The target is a CdiI immunity protein domain-containing protein.

Target sequence: MTNKEIETLDLFIYRTSMWINPIDKNTITSFIHGFEAGTDKKSFTSLLKDYLESEHNINGSNQGWPNQVLLYAQKNELSWSNAFLELGITIISKLKTVANNELS

Starting minibinder: SELEAMKKDLQNSIKRIKNKIAALKAKVRSPEGIKEAEELEKALMKVERKVKEANSEQEVNELQDEAFDILRKIVEMLNQ

Every structure and binding outcome here is a computational prediction, and nothing has been measured.

## Mutant 1: S13W

S13W, in binder helix 1, is expected to hurt badly relative to the starting design. The serine hydrogen-bonds to target N82, while the mutant has no reliably predicted binding mode. Tryptophan is probably too bulky for this spot.

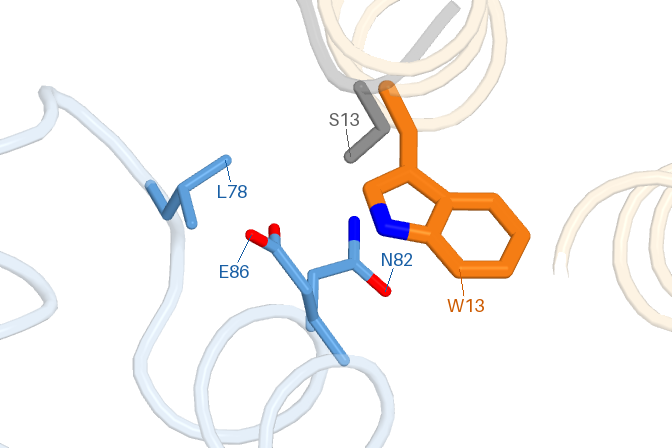
S13W, with the old side chain in gray, the new one in orange, and target L78, N82 and E86 in blue. In every panel, a dashed line is a polar contact in that particular model; the text follows the consensus of the predictions, so the two can differ.

## Mutant 2: D65S and F68M

Pairing D65S with F68M in helix 3 underperforms the starting design in silico. Binder F68 rests against target N82, L85, E86 and I89, and methionine keeps only L85 and I89. Position 65 just grazes the target either way. Losing the broad aromatic ring is the likelier cause, though the mutations are not separated.

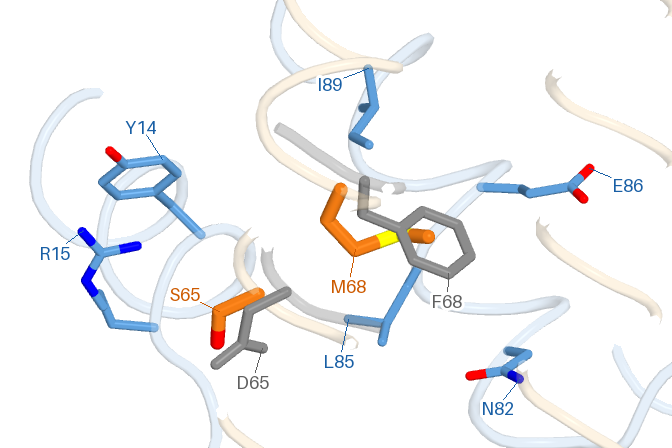
F68M and D65S with target Y14, R15, N82, L85, E86 and I89.

## Mutant 3: S13D

S13D underperforms the starting design by a wide margin in silico. The serine's hydrogen bond to target N82 gives way to a complex too uncertain to interpret. Aspartate adds some bulk and a negative charge near target E86, so this position may prefer something small and neutral.

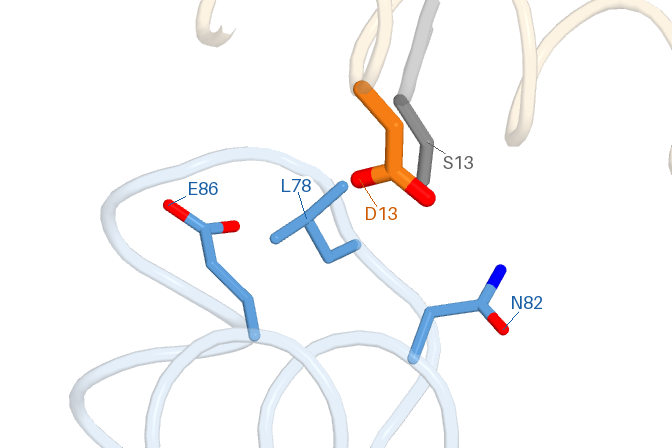
S13D with target L78, N82 and E86.

## Mutant 4: F68Q and V75N

Together, F68Q and V75N are expected to hurt severely. Both original helix 3 residues lean on target I89, and F68 also covers target L85. With polar amides in their place, the binder cannot be placed with confidence, plausibly because this hydrophobic patch needs nonpolar partners.

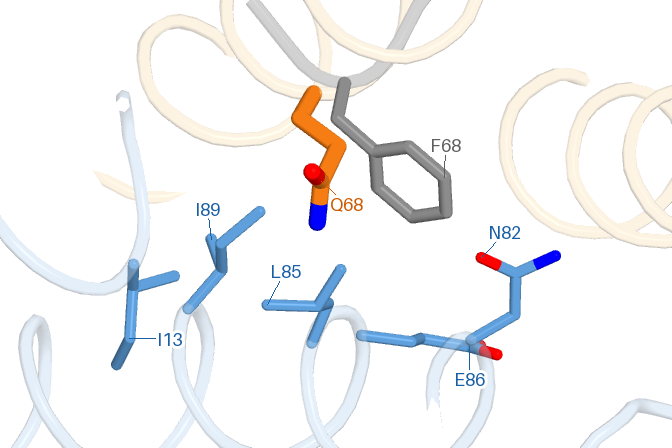
F68Q with target I13, N82, L85, E86 and I89.

## Mutant 5: E76Y

E76Y in helix 3 outperforms the starting design in silico and becomes the best design so far. The glutamate's salt bridge to target K96 disappears, and tyrosine finds no stable contact of its own. Binder R72 does gain packing against target I89, so a small rearrangement may contribute, but the contacts at position 76 do not explain the gain.

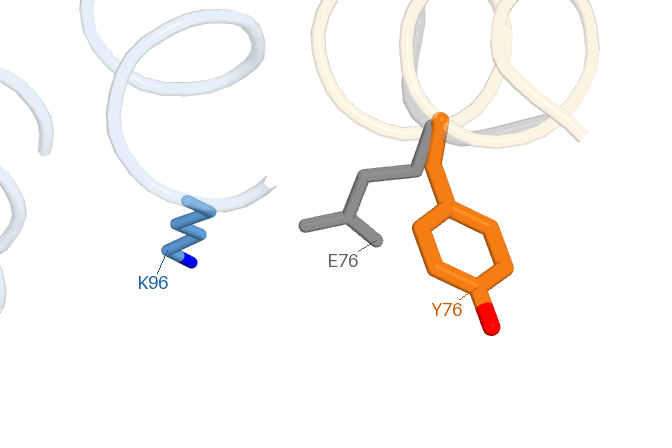
E76Y with target K96.

## Mutant 6: L71N and R72Y

Adding L71N and R72Y to the E76Y design is expected to hurt a great deal. Binder L71 sits against target E86 and I89, while R72 forms a salt bridge with target D10 and lies along Y14 and I89. The mutant yields no trustworthy complex. Losing either the hydrophobic side chain or the positive charge could be responsible.

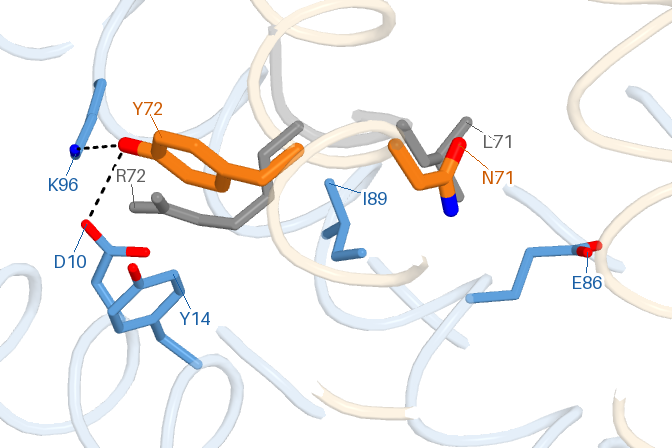
R72Y and L71N with target D10, Y14, E86, I89 and K96.

## Mutant 7: R16H and R72L

The combination of R16H and R72L heavily underperforms the best design so far in silico. From helix 1, binder R16 hydrogen-bonds to target Y72 and N76, packs against L78 and pairs with E86. Neither replacement has arginine's reach or dependable charge, and no clear binding mode emerges. The salt bridges to target E86 and D10 may matter, but their shares are unknown.

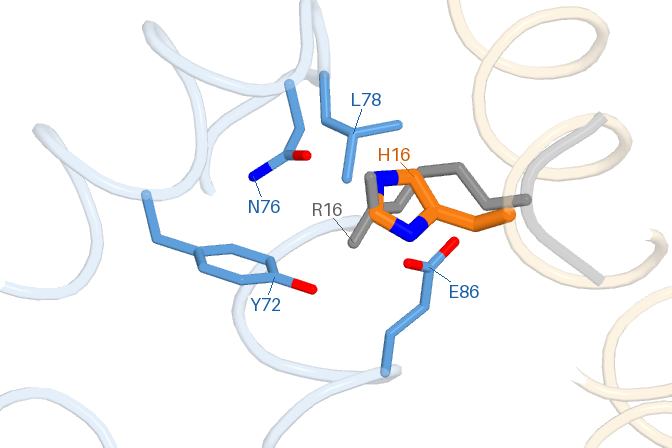
R16H with target Y72, N76, L78 and E86.

## Mutant 8: N12D and F68Y

N12D with F68Y is expected to hurt. Binder position 12 loses its hydrogen bond to the backbone of target E77. Y68 gains a hydrogen bond to target N82 but stops packing against E86. Elsewhere, binder D9 loosens its hold on target S79 and N82, while binder D65 picks up target R15, T16 and S17. This suggests a shift that costs helix 1 more than helix 3 gains.

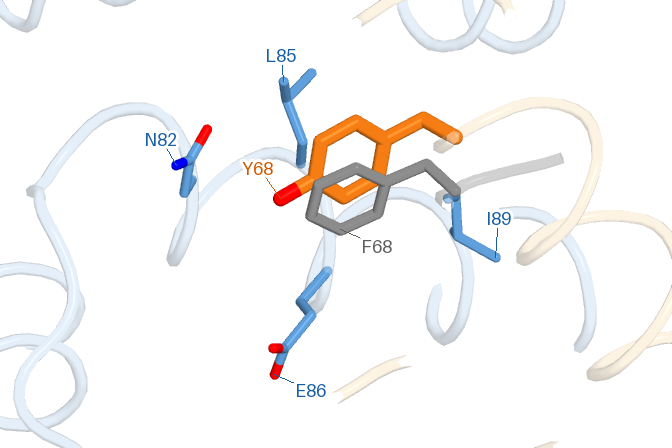
F68Y with target N82, L85, E86 and I89.

## Mutant 9: Q64S, D69A and L71K

In silico, the helix 3 mutant carrying Q64S, D69A and L71K strongly underperforms the best design so far. The shorter S64 loses the hydrogen bond to target N82, and A69 hardly reaches target Y14, where aspartate packs. K71 forms a salt bridge with target E86 and still touches I89, but binder R72 loses its I89 contact. The new charge pair, and a hydrogen bond from binder D65 to target S17, apparently cannot offset the losses.

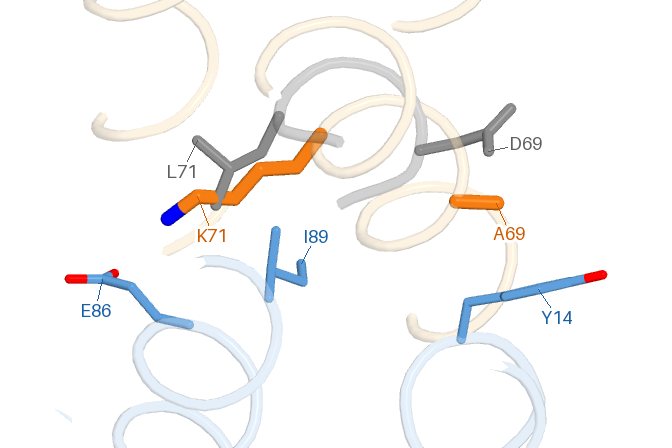
L71K and D69A with target Y14, E86 and I89.

## Mutant 10: D9T and N12A

D9T and N12A in helix 1 are expected to hurt considerably. Binder D9 hydrogen-bonds to target S79, including its backbone, and to N82, whereas threonine only rests against them. Alanine at 12 gives up the bond to the target E77 backbone. Simple contact seems a poor substitute for this polar network.

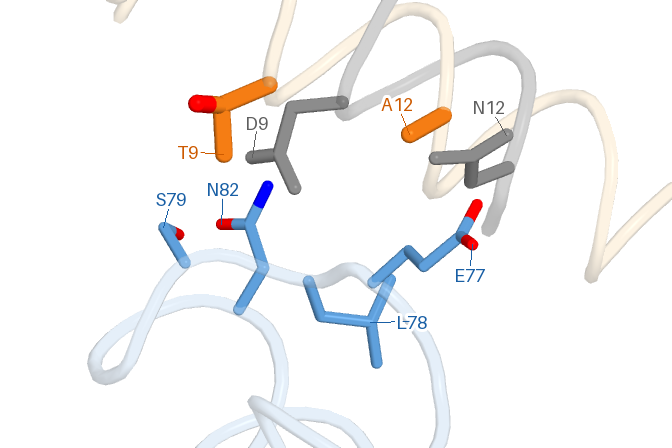
D9T and N12A with target E77, L78, S79 and N82.

## Mutant 11: K35A

K35A roughly ties the best design so far in silico and is not kept. This helix 2 position makes no lasting contact with the target as lysine or alanine, which fits the lack of change.

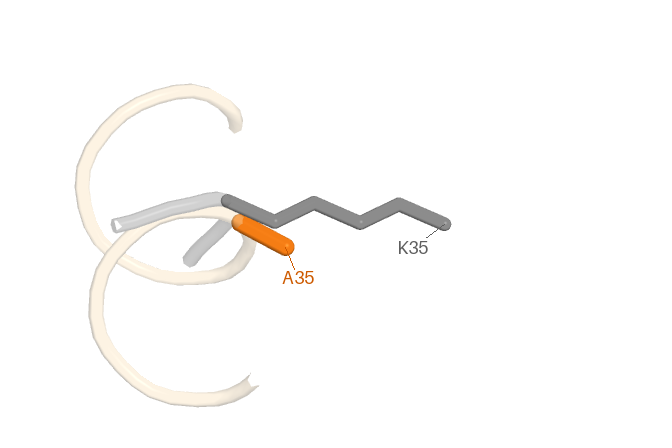
K35A, with no target residue near enough to draw.

## Mutant 12: D65E, D69N and N79D

Combining D65E, D69N and N79D in helix 3 is expected to help, and all three join E76Y in the best design so far. The longer E65 hydrogen-bonds to target S17, where aspartate has no steady partner. Binder N69 retains the packing against target Y14, and binder D79 retains the hydrogen bond to target S93. Binder Y76 also settles against target K96. The extra reach at 65 is an appealing explanation, but no mutation is tested alone.

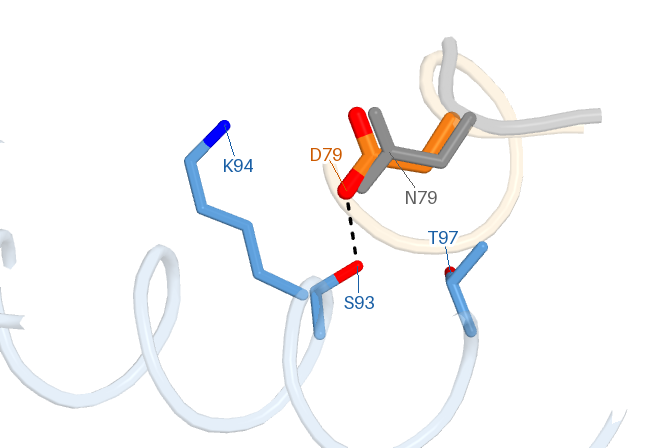
N79D with target S93, K94 and T97.

## Mutant 13: N61S and Q64N

With N61S and Q64N in helix 3, the mutant far outperforms the best design so far in silico, and both mutations carry forward. Position 61 has no consistent target contact before or after, and N64 hydrogen-bonds to target N82 just as glutamine does. Binder Y76 gains packing against target D10. A shorter amide might let the helix seat better, but the contacts do not account for so large a gain.

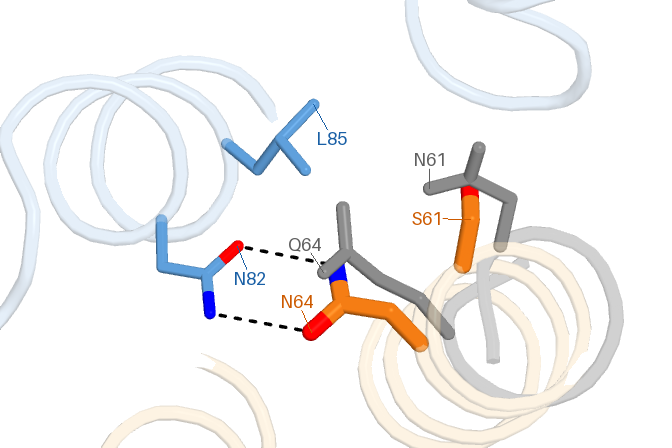
Q64N and N61S with target N82 and L85.

## Mutant 14: S13A and L71Y

S13A plus L71Y is expected to make little difference, and neither is kept. Binder S13 by now only brushes target L78 and N82, as does alanine, consistent with small size mattering more than the hydroxyl. Y71 covers target E86 and I89 much as leucine does. Binder N69 adds a hydrogen bond to the target Y14 backbone, with no net benefit.

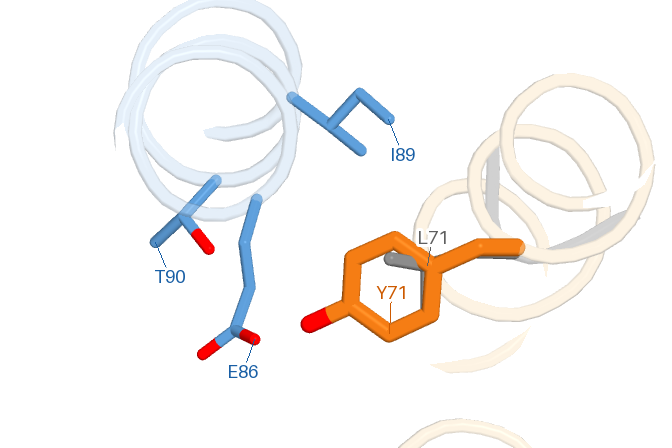
L71Y with target E86, I89 and T90.

## Mutant 15: E65V and Y76F

E65V with Y76F performs about level with the best design so far in silico and is not adopted. V65 trades hydrogen bonds to target S17 for packing against R15. Binder Y76 at this stage hydrogen-bonds to target D10 and lies against D10, S93 and K96, whereas phenylalanine merely skims S93. Binder R72 also leaves target Y14. A new salt bridge from binder E62 to target R15 may help balance these losses.

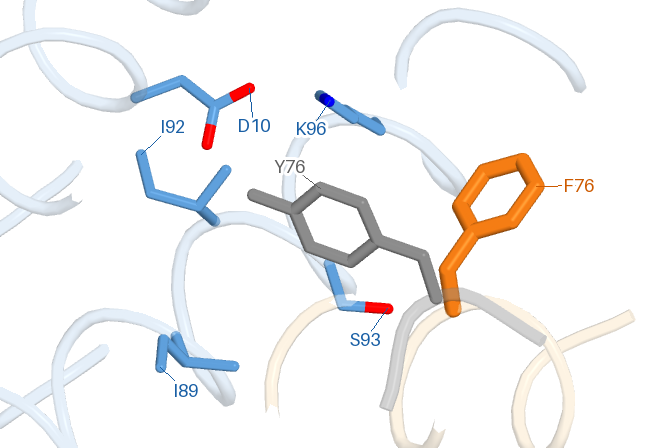
Y76F, made alongside E65V, with target D10, I89, I92, S93 and K96.

## Mutant 16: Y76F

On its own, Y76F is expected neither to help nor to hurt, so tyrosine stays. Phenylalanine keeps the packing against target K96 but drops the contacts with target D10 and S93. The tyrosine's hydrogen bond therefore looks dispensable.

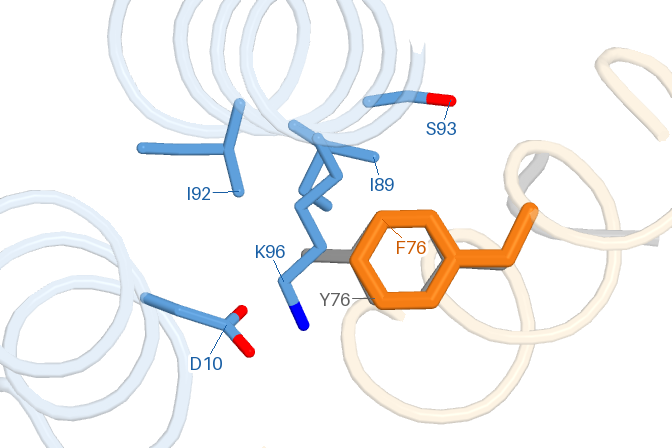
Y76F with target D10, I89, I92, S93 and K96.

## Mutant 17: S13A, N64R and Y76V

The mutant with S13A, N64R and Y76V greatly underperforms the best design so far in silico. Position 13 stays marginal and R64 still hydrogen-bonds to target N82, but V76 loses the contacts with target D10, S93 and K96. Since S13A is tolerated alongside L71Y, the likelier causes are the missing ring at 76, the bulk and charge at 64, or both.

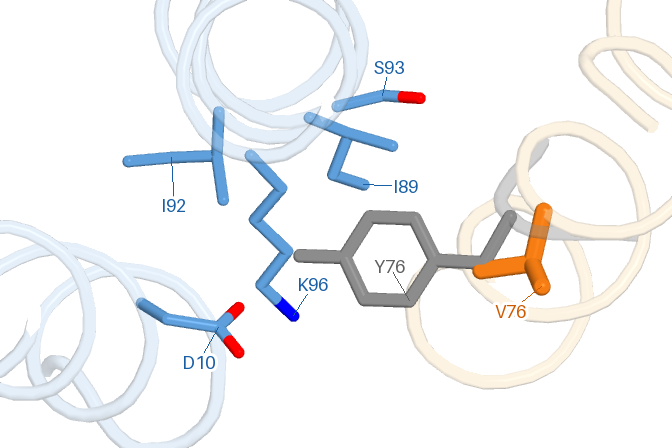
Y76V with target D10, I89, I92, S93 and K96.

## The resulting design

The best design overall is mutant 13, which carries N61S, Q64N, D65E, D69N, E76Y and N79D, all in helix 3. It far outperforms the starting design in silico, and its interface is predicted with confidence.

Final sequence: SELEAMKKDLQNSIKRIKNKIAALKAKVRSPEGIKEAEELEKALMKVERKVKEANSEQEVSELNEEAFNILRKIVYMLDQ

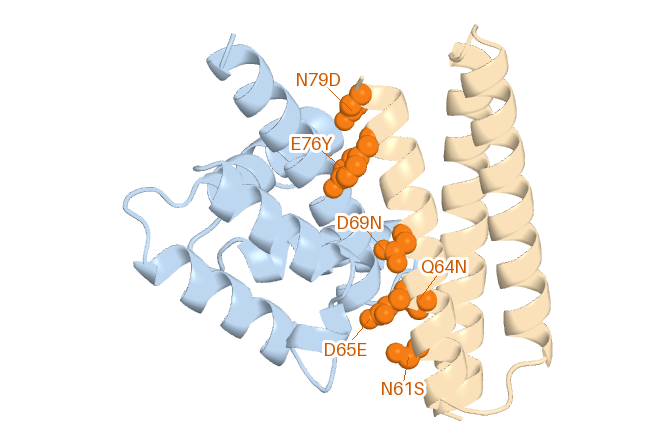
The whole final complex, with the target in pale blue, the binder in pale orange and side chains that differ from the start as orange spheres.

## What this target wants

The predictions favor a hydrophobic center on binder helix 3, where F68, L71 and V75 cover target I89 and its neighbors. Phenylalanine is the best-supported choice at 68, while 71 appears to accept leucine or tyrosine. Binder R16 and R72 flank this center, pairing with target E86 and D10.

On helix 1, the favored designs keep D9 and N12 for hydrogen bonds to the target stretch from N76 to N82, with a small neutral residue at 13. Along helix 3 they have a short amide at 64 for target N82, an aromatic ring at 76 near target K96, N69 against target Y14 and D79 at target S93. E65 reaches target S17, though that bond seems replaceable.

The clearest thing to avoid is a bulky or acidic residue at binder position 13. Evidence from combined mutations also argues against making the hydrophobic center polar, replacing the flanking arginines, removing the hydrogen bonds at 9 and 12, or pairing arginine at 64 with valine at 76.